# Editing an antibody Fv against a Streptomyces anti-sigma regulatory factor

The target is a Streptomyces protein, or possibly one domain of it, described as an anti-sigma regulatory factor (Ser/Thr protein kinase). The binding site is largely helical, takes in some adjoining strand and loop, and mixes charged and hydrophobic side chains.

Target sequence: MPFGGTAGRPALRARSRPPLRRTDFALPARAESVAKARRLVRGLLAGWGADEETCDTAALVVSELFTNTVVHTGSGSVVCELREETGSTAREGTPLRLEVCGRRPGPPTCPAPRTRLPQEEHGRGLLLVEAVSEAWGIRDVRGCGWSVWARLPAAAAER

The starting binder is an antibody Fv with these variable domains: VH: EVKLVESGGGLVQPGGSRKLSCAASGFTFSRKRMAWVRQAPGKGPEWVAFIWYGGSKKYYADTVTGRFTISRENAKNTLYLEMSSLRSEDTAMYYCARWPISPGNFIGLDYWGQGTSVTVSS VL: DVVMTQTPLSLPVSLGDQASISCRSSQSLVSYNGNTYLHWYLQKPGQSPKLLIYKVSNRYSGVPDRFSGSGSGTDFTLKISRVEAEDLGVYFCSQELGVEPTFGGGTKLEIK

Here is the predicted structure of the unmutated complex.
């Protein structure tokens, strides 16, 4: 049946949509983990059928966010979450959200969040994340302190 | 092969308006971030504006904010720059360029068109 | 706002000479991922700029191995081991770490 066959009805639901994919992983909060985080993100996205530019973008972003978390928190481990999100309209592709937060290993020792966020630091802050992400931000995460997220455009690999 | 061909330049009086076009071929235009960069005679390039895949995110240099508008028509593989309130310091060669991420985690302006000249003269 | 400063402004050479061009940035160009987002372009007479070297030392596709880039932090160098006629033109460095790239003023490589 053609899509959208009658006026005044919602678009026909010809079939159920597959669930939006999501996964996470955790790694030690050390600079050495960044290369592994990149490889995990590339492997996950390749398995989801993403094109090479999407994989490259996500690998770049996870490197920046992971390292930012290692540098700016007293975390023992870093949790990375990758998930598909609904686009701004139902007809857009499936953008990706990559979110990174540190988990503290012991009693809280970090200062209260400053009014200046990572994007307010001059020089090497999260400038690349801003440059390559559709949007990015910081949110307060219970038990984690801060997380940093980025929304990335994505495209499927073509065969 | 990648091609970017700018058009729409010319002589304009101060305060005037001009719309530049850039026709793209040889790559998937709808999947590339695009930019305008200008170069005054004898000077280094100056970035003017960036635009994202679907046009939802746009950035402008402080020197052109409020006067220039970047846009794109992905169905026509065309990038635009609408310029208004033109000043003598806007005189330059205007290039469109693409801004990929790949390979080797490169971010930068990897291909520039031939340019179109805009001269703002009283 | 990252200022890129090139020296010299003009570099006269004979064909076959080695050439060396300097670029200094007002801030470090190193991102958290460890990459340094410093690029070099060549603009031949009457042409648009073409990417030559990306991320300090990586030659772009089709660039001969007589071109090499080096440096770290804020100080960078482009070298040409044996200058050929096709290498003449204006060389620009750039930083492209964020949404606002900036460029050096150029170094003109020309025949003595």
């Amino acid at each position: 049946m053609p899509f959208g066959g009658t006026a005044g009805r919602p678009a026909l639901r010809a079939r159920s949509r597959p669930p939006l994919r999501r996964t996470d992983f955790a790694l030690p909060a050390r600079a050495e983990s960044v290369a592994k985080a990149r490889r995990l993100v590339r492997g996950l996205l390749a398995g989801w059928g993403a094109d090479e530019e999407t994989c490259d973008t996500a690998a770049l972003v996870v490197s920046e966010l992971f390292t930012n978390t290692v540098v700016h928190t007293g975390s023992g481990s870093v949790v990375c979450e990758l998930r598909e999100e609904t686009g701004s309209t139902a007809r857009e592709g499936t953008p990706l959200r990559l979110e990174v937060c540190g988990r503290r290993p012991g009693p809280p020792t970090c200062p209260a969040p400053r009014t200046r966020l990572p994007q307010e630091e001059h020089g090497r802050g999260l400038l690349l994340v801003e440059a390559v992400s559709e949007a990015w931000g910081i949110r307060d995460v219970r038990g984690c302190g801060w997380s940093v997220w980025a929304r990335l455009p994505a495209a499927a690999a073509e065969r | 092969e990648v091609k970017l061909v700018e058009s729409g330049g010319g002589l304009v009086q101060p305060g005037g308006s001009r719309k530049l076009s850039c026709a793209a071929s040889g790559f998937t235009f709808s999947r590339k971030r695009m930019a305008w960069v200008r170069q005054a005679p004898g000077k280094g390039p100056e970035w003017v504006a960036f635009i994202w895949y679907g046009g939802s995110k746009k950035y402008y240099a402080d020197t052109v904010t409020g006067r220039f508008t970047i846009s794109r028509e992905n169905a026509k593989n065309t990038l635009y720059l609408e310029m208004s309130s033109l000043r003598s310091e806007d005189t330059a060669m205007y290039y469109c360029a693409r801004w990929p991420i790949s390979p080797g985690n490169f971010i930068g302006l990897d291909y520039w068109g031939q340019g179109t000249s805009v001269t703002v003269s009283s | 706002d990252v200022v890129m400063t090139q020296t010299p402004l003009s570099l006269p050479v004979s064909l076959g000479d080695q050439a060396s061009i300097s670029c200094r940035s007002s801030q470090s160009l190193v991102s958290y991922n460890g990459n340094t987002y410093l690029h070099w372009y060549l603009q031949k007479p009457g042409q648009s700029p073409k990417l030559l070297i990306y991320k300090v030392s990586n030659r772009y596709s089709g660039v001969p191995d007589r071109f090499s880039g080096s440096g770290s932090g804020t100080d960078f160098t482009l070298k040409i081991s044996r200058v050929e006629a096709e290498d003449l033109g204006v060389y620009f460095c750039s930083q492209e770490l964020g949404v606002e790239p900036t460029f050096g003023g150029g170094t003109k490589l020309e025949i003595k």

Residues are numbered sequentially along each chain, without an antibody numbering scheme. All structures and outcomes here are computed predictions, unverified by experiment. Each mutant is built on and compared with the baseline, the best design up to that point.

## 1. Heavy-chain N105E/light-chain V30Y

Heavy-chain Asn105, in CDR-H3, grazes target Asp56, while light-chain Val30, in CDR-L1, has no stable contact with the target. With N105E/V30Y introduced, predicted affinity falls sharply, and the baseline stays.

The mutant cannot be placed reliably on the target. A new carboxylate may repel target Asp56, or the bulky tyrosine may disturb CDR-L1, but the pair does not separate these possibilities.

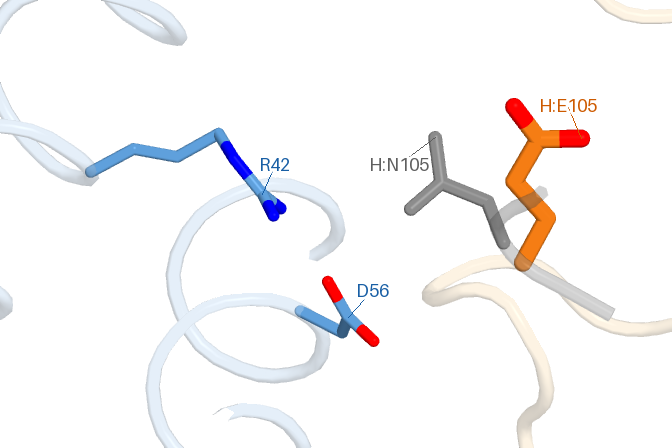
Heavy-chain N105E is shown with target Arg42 and Asp56, with the old side chain gray, the new one orange and target residues blue, as in all close-ups. The close-ups each come from a single predicted structure, whose polar contacts are dashed; the text follows the consensus of the predictions, so the two can differ.

## 2. Heavy-chain S56E/I101V

Heavy-chain Ser56 makes no persistent contact, whereas heavy-chain Ile101 packs against target Thr57 and Val132. S56E/I101V is predicted to weaken binding and is set aside.

The glutamate finds no partner. The valine, one carbon shorter than isoleucine, keeps target Val132 but loses Thr57, and light-chain Tyr32 loses its packing against target Gly125. Reduced packing is a plausible cause, although the added negative charge may also count.

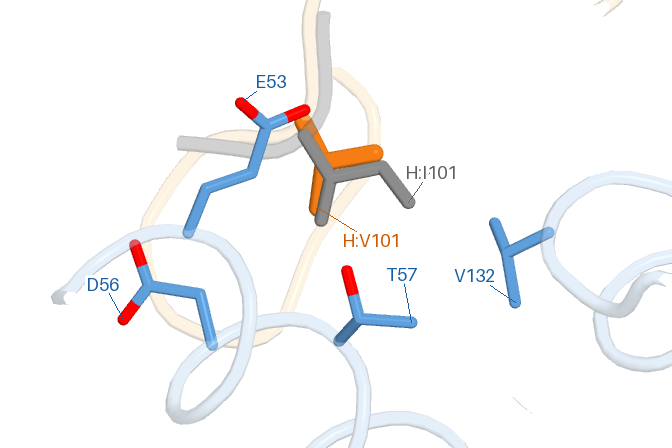
Heavy-chain I101V is shown with target Glu53, Asp56, Thr57 and Val132.

## 3. Light-chain L97G

Light-chain Leu97, in CDR-L3, lies against target Leu127 and Leu128. The predicted affinity of L97G comes out far behind the baseline, so the leucine stays.

No dependable binding pose emerges. Glycine removes the whole side chain and makes the backbone more flexible. This single edit suggests that hydrophobic packing against the target's leucine pair helps anchor the binder.

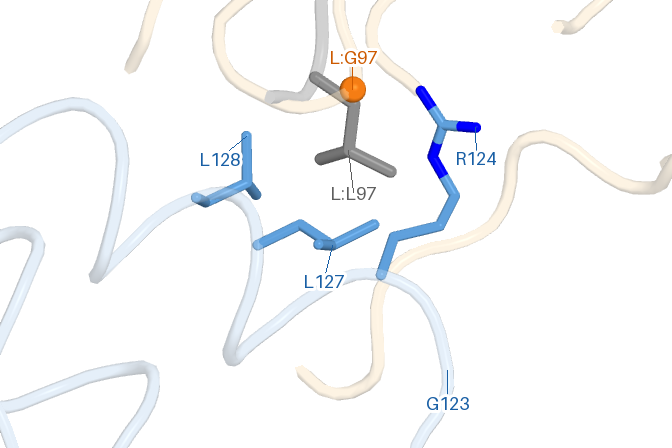
Light-chain L97G is shown with target Gly123, Arg124, Leu127 and Leu128.

## 4. Light-chain Y32F/G98A

Light-chain Tyr32 hydrogen-bonds to target Glu64 and Thr67 through its backbone and to His72 through its side chain. It also packs against target Glu64, Thr67, Asn68, Gly125 and Leu126. Light-chain Gly98 brushes target Leu127 and Ala131. As a variant of the baseline, Y32F/G98A is expected to be a much weaker binder, and it is dropped.

The model settles on no convincing complex. Phenylalanine lacks the tyrosine hydroxyl, and alanine adds a methyl group where space or backbone geometry may favor glycine. Neither edit can be blamed individually.

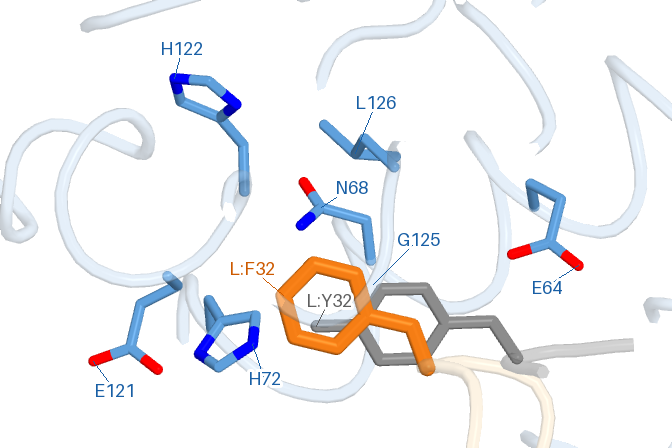
Light-chain Y32F is shown with target residues including Glu64, Asn68, His72 and Leu126.

## 5. Heavy-chain W52A/light-chain Y32H/N33K/V99I

Heavy-chain Trp52 covers target Ala131 through Glu134, plus Pro153. Light-chain Tyr32 holds the contacts just described, light-chain Asn33 packs against and hydrogen-bonds to target Glu64, and light-chain Val99 rests on target Glu130 and Ala131. This mutant is predicted to be strongly affinity-lowering, and the baseline is unchanged.

Its position on the target is uncertain. Lysine might seem a good partner for target Glu64, but edits in three loops at once leave its effect, and the cause of the loss, unresolved.

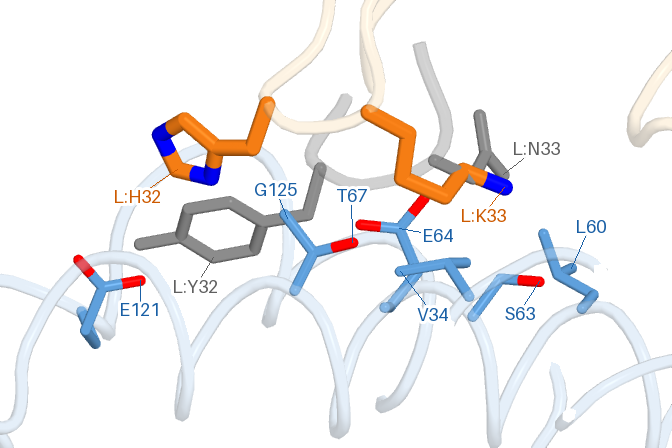
Light-chain Y32H/N33K is shown with target residues including Leu60, Ser63, Glu64 and Thr67.

## 6. Light-chain N33A

Light-chain Asn33 bonds to target Glu64 through both side chain and backbone. With N33A introduced, predicted affinity rises, and this mutant becomes the baseline.

Alanine keeps the backbone bond and packs against target Ser63, while light-chain Tyr32 gains a hydrogen bond to target Asn68. A small side chain probably lets the loop sit more comfortably against this helix. Burying an amide means stripping away its water, a cost that its hydrogen bond need not repay.

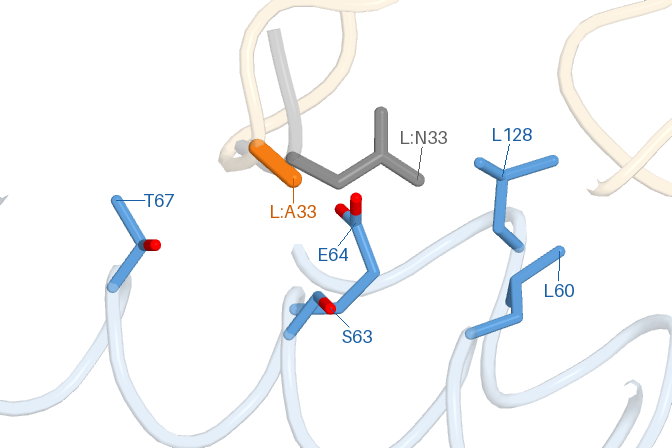
Light-chain N33A is shown with target Leu60, Ser63, Glu64, Thr67 and Leu128.

## 7. Heavy-chain Y53Q/light-chain E100R

Heavy-chain Tyr53 packs against target Pro153, and light-chain Glu100 has no regular partner on the target. Y53Q/E100R is predicted to strengthen binding, and both edits are carried forward.

The glutamine only skims target Pro153, and the arginine makes no lasting contact. Packing is also lost between heavy-chain Ile101 and target Asp56, and between heavy-chain Ile107 and target Leu128. The contacts therefore do not explain the gain, though a more positive binder may suit the site's many acidic residues.

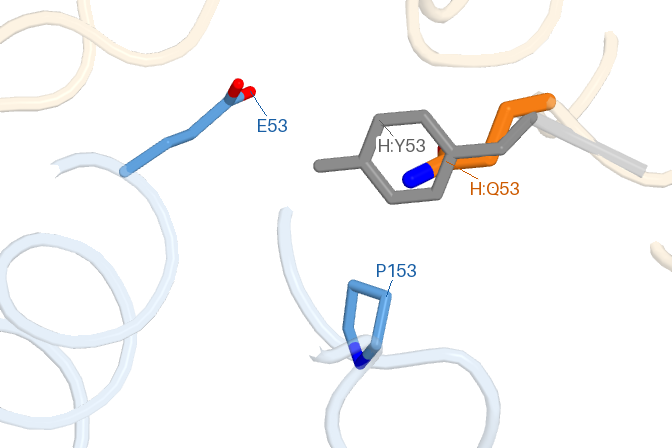
Heavy-chain Y53Q is shown with target Glu53 and Pro153.

## 8. Heavy-chain S102G/light-chain Y32E/L97K/G98R

Heavy-chain Ser102 lightly touches target Asp56. Light-chain Tyr32 bonds to target Glu64, Asn68 and His72, light-chain Leu97 packs against target Leu127 and Leu128, and light-chain Gly98 grazes those leucines and Ala131. Set against the baseline, the mutant's computed affinity comes out far behind, and no edit is kept.

No credible pose is found. The edits put a negative charge near target Glu64 and positive charges beside a hydrophobic patch. Losing the leucine could be enough, given L97G, but its share is not isolated here.

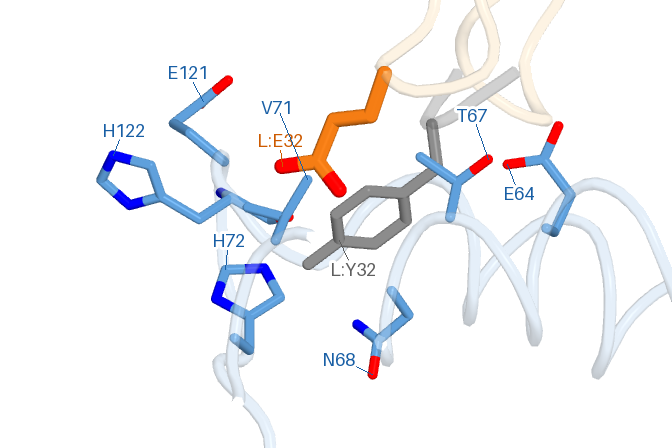
Light-chain Y32E is shown with target residues including Glu64, Thr67, Asn68 and His72.

## 9. Heavy-chain F50I

Heavy-chain Phe50, in CDR-H2, makes only marginal contact with target Ala131. F50I is modelled as a weaker binder than the baseline, so phenylalanine is retained.

Isoleucine has no consistent contact with the target. Heavy-chain Trp52 gives up target Val132, Ser133 and Glu134, instead packing against Ala131 and bonding to its backbone, while heavy-chain Arg33 gains packing on target Val132. The phenyl ring may thus matter mainly by positioning its neighbors.

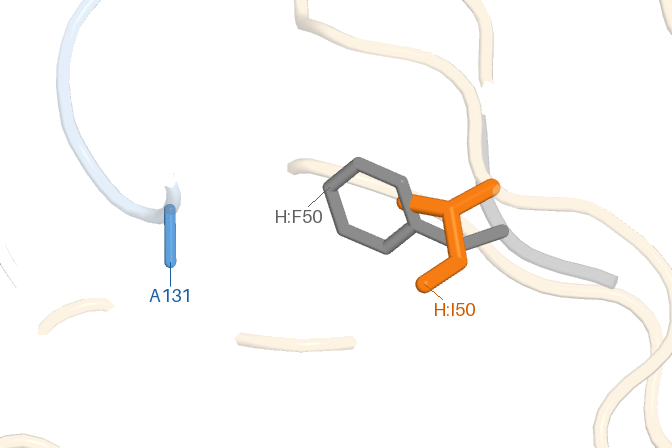
Heavy-chain F50I is shown with target Ala131.

## 10. Heavy-chain W52N/P103Q/light-chain Y32S/P101S

Heavy-chain Trp52 packs against target Val132, Ser133, Glu134 and Pro153, and heavy-chain Pro103 just reaches target Asp56. Light-chain Tyr32 keeps its broad contact around target Glu64, Asn68 and His72, while light-chain Pro101 has no steady partner. The mutant is predicted to be affinity-enhancing and becomes the baseline with all four edits.

Heavy-chain Asn52 only grazes target Glu134, light-chain Ser32 only grazes Glu64 and Thr67, and light-chain Ser101 stays out of contact. However, the backbone of heavy-chain Gln103 now bonds to target Arg38 and Asp56. Heavy-chain Arg31 gains a hydrogen bond to target Thr54, and heavy-chain Arg33 bonds to Thr57 and the backbone of Val132. Meanwhile, heavy-chain Tyr59 loses its bond to target Glu130, light-chain Ser31 its bond to Glu64, and light-chain Ala33 its packing on Ser63.

The binder appears to shift its grip toward CDR-H1 and CDR-H3. Replacing proline frees a backbone NH for hydrogen bonding, and removing large rings may allow the shift, but no single edit can take the credit. Neither aromatic residue is indispensable in this combination.

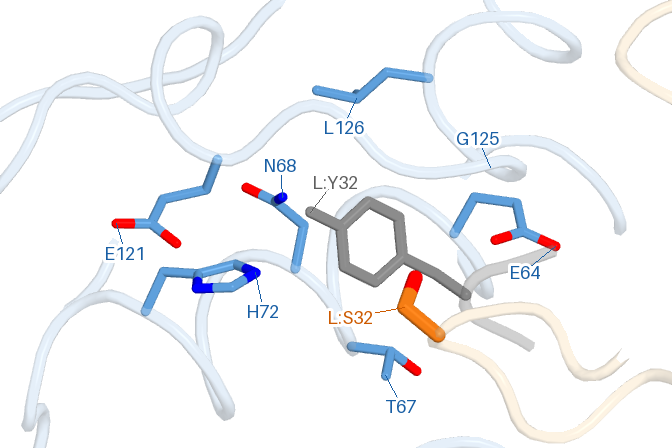
Light-chain Y32S is shown with target residues including Glu64, Thr67, Asn68 and His72.

## 11. Heavy-chain R33Y/K57E

Heavy-chain Arg33 forms a salt bridge with target Glu53, bonds to Thr57, and both packs against Val132 and bonds to its backbone. Heavy-chain Lys57 bonds to the backbone of target Glu130 and Ser133. With R33Y/K57E introduced, expected affinity drops steeply, and the baseline stands.

Tyrosine preserves the contacts with target Val132 but loses Glu53 and Thr57. Glutamate loses the backbone bonds and sits against the like charge of target Glu130. Heavy-chain Trp99 also loses target Leu128 and Val132, and heavy-chain Gly104 loses its bond to target Arg38. New packing by heavy-chain Phe50 and Phe106 does not compensate. Poorer charge complementarity is the likely cause, though the edits are not separated.

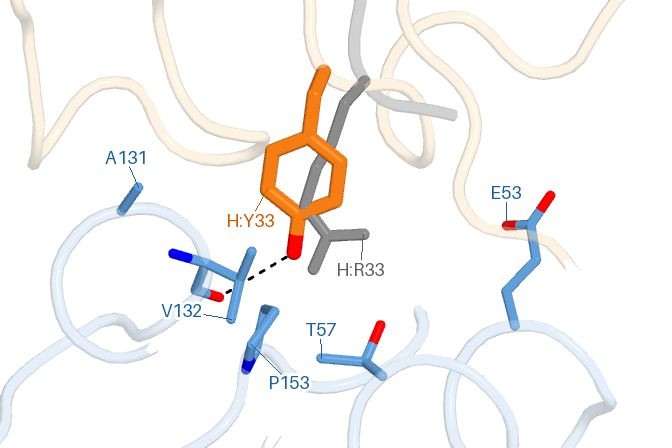
Heavy-chain R33Y is shown with target Glu53, Thr57, Ala131, Val132 and Pro153.

## 12. Light-chain S32R

Light-chain Ser32 lies in loose contact with target Glu64 and Thr67. S32R is predicted to leave binding about the same and is not adopted.

Arginine packs against target Val71 without forming a salt bridge. Since very different side chains fare alike, this position seems tolerant in the present pose.

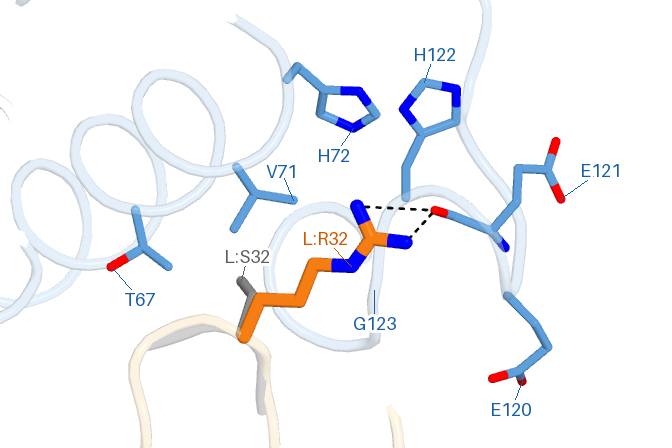
Light-chain S32R is shown with target residues including Thr67, Val71, His72 and Glu121.

## 13. Heavy-chain Q103R

Heavy-chain Gln103 uses its backbone to bond to target Arg38 and Asp56. The predicted affinity of Q103R comes out roughly even with the baseline, which keeps glutamine.

Arginine makes the same backbone bonds and adds no salt bridge. The main chain probably does the work here.

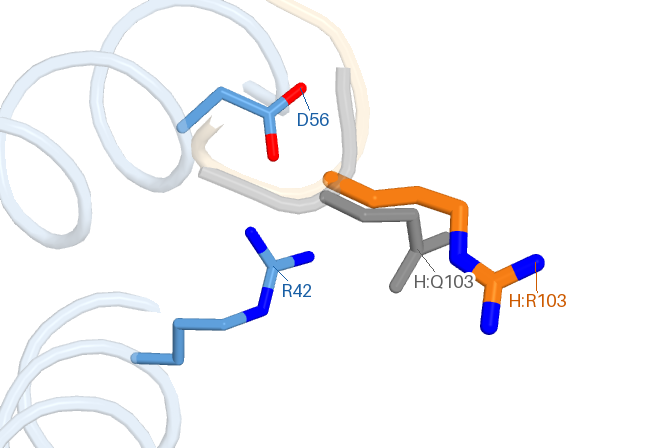
Heavy-chain Q103R is shown with target Arg42 and Asp56.

## 14. Light-chain S28T

Light-chain Ser28 makes glancing contact with target Arg124. As a variant of the baseline, S28T is expected to bind about equally well, and it is not carried forward.

Threonine touches target Arg124 just as lightly, and light-chain Ser32 gains a hydrogen bond to target Glu64 without evident benefit. An extra methyl group at the rim probably changes little.

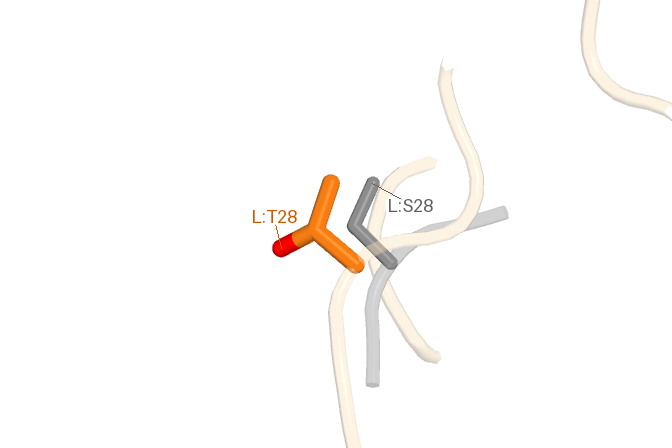
Light-chain S28T is shown, with no target residue near enough to be drawn.

## The resulting design

The best design overall is mutant 10, carrying heavy-chain W52N/Y53Q/P103Q and light-chain Y32S/N33A/E100R/P101S. It is predicted to bind far better than the starting Fv, and its interface is modelled with confidence.

Final sequences: VH: EVKLVESGGGLVQPGGSRKLSCAASGFTFSRKRMAWVRQAPGKGPEWVAFINQGGSKKYYADTVTGRFTISRENAKNTLYLEMSSLRSEDTAMYYCARWPISQGNFIGLDYWGQGTSVTVSS VL: DVVMTQTPLSLPVSLGDQASISCRSSQSLVSSAGNTYLHWYLQKPGQSPKLLIYKVSNRYSGVPDRFSGSGSGTDFTLKISRVEAEDLGVYFCSQELGVRSTFGGGTKLEIK

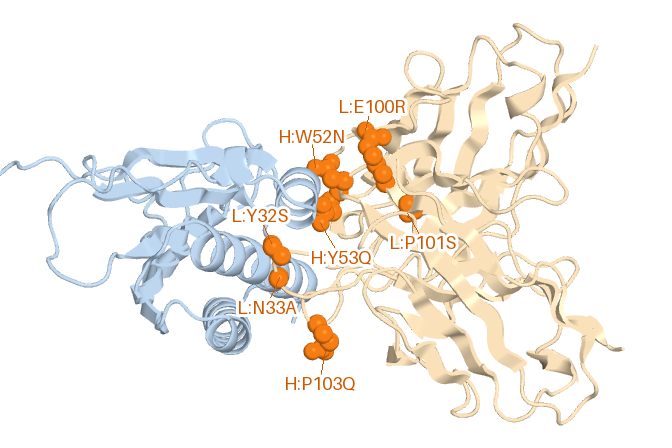
The whole final complex is shown, with the target pale blue, the binder pale orange and the side chains that differ from the start as orange spheres.

## What this target wants from a binder

The predictions favor positive side chains facing the target's acidic residues. Heavy-chain Arg31 forms a salt bridge with target Asp51, heavy-chain Lys32 and Arg33 pair with target Glu53, and heavy-chain Lys57 bonds to the target backbone at Glu130 and Ser133. Added charge without a partner, as in light-chain S32R or heavy-chain Q103R, brings no clear predicted gain.

They also favor substantial hydrophobic side chains over the target's nonpolar patch. Light-chain Leu97, the position best supported by a single edit, packs against target Leu127 and the side of Arg124. Heavy-chain Trp99 covers target Leu128 and Val132, and heavy-chain Ile101 reaches target Leu60 and Val132. Behind these contacts, phenylalanine is preferred to isoleucine at heavy-chain position 50.

Near target Glu64, the preference is for a small alanine at light-chain position 33. Near target Arg38 and Asp56, heavy-chain positions 103 and 104 supply backbone hydrogen bonds, with glutamine or arginine equally suitable at 103.

The predictions argue against stripping the light-chain Leu97 side chain. More tentatively, since these edits appear only in combinations, they discourage shortening heavy-chain Ile101, enlarging light-chain Gly98, removing the charge of heavy-chain Arg33, and placing glutamate near target Asp56, Glu64 or Glu130.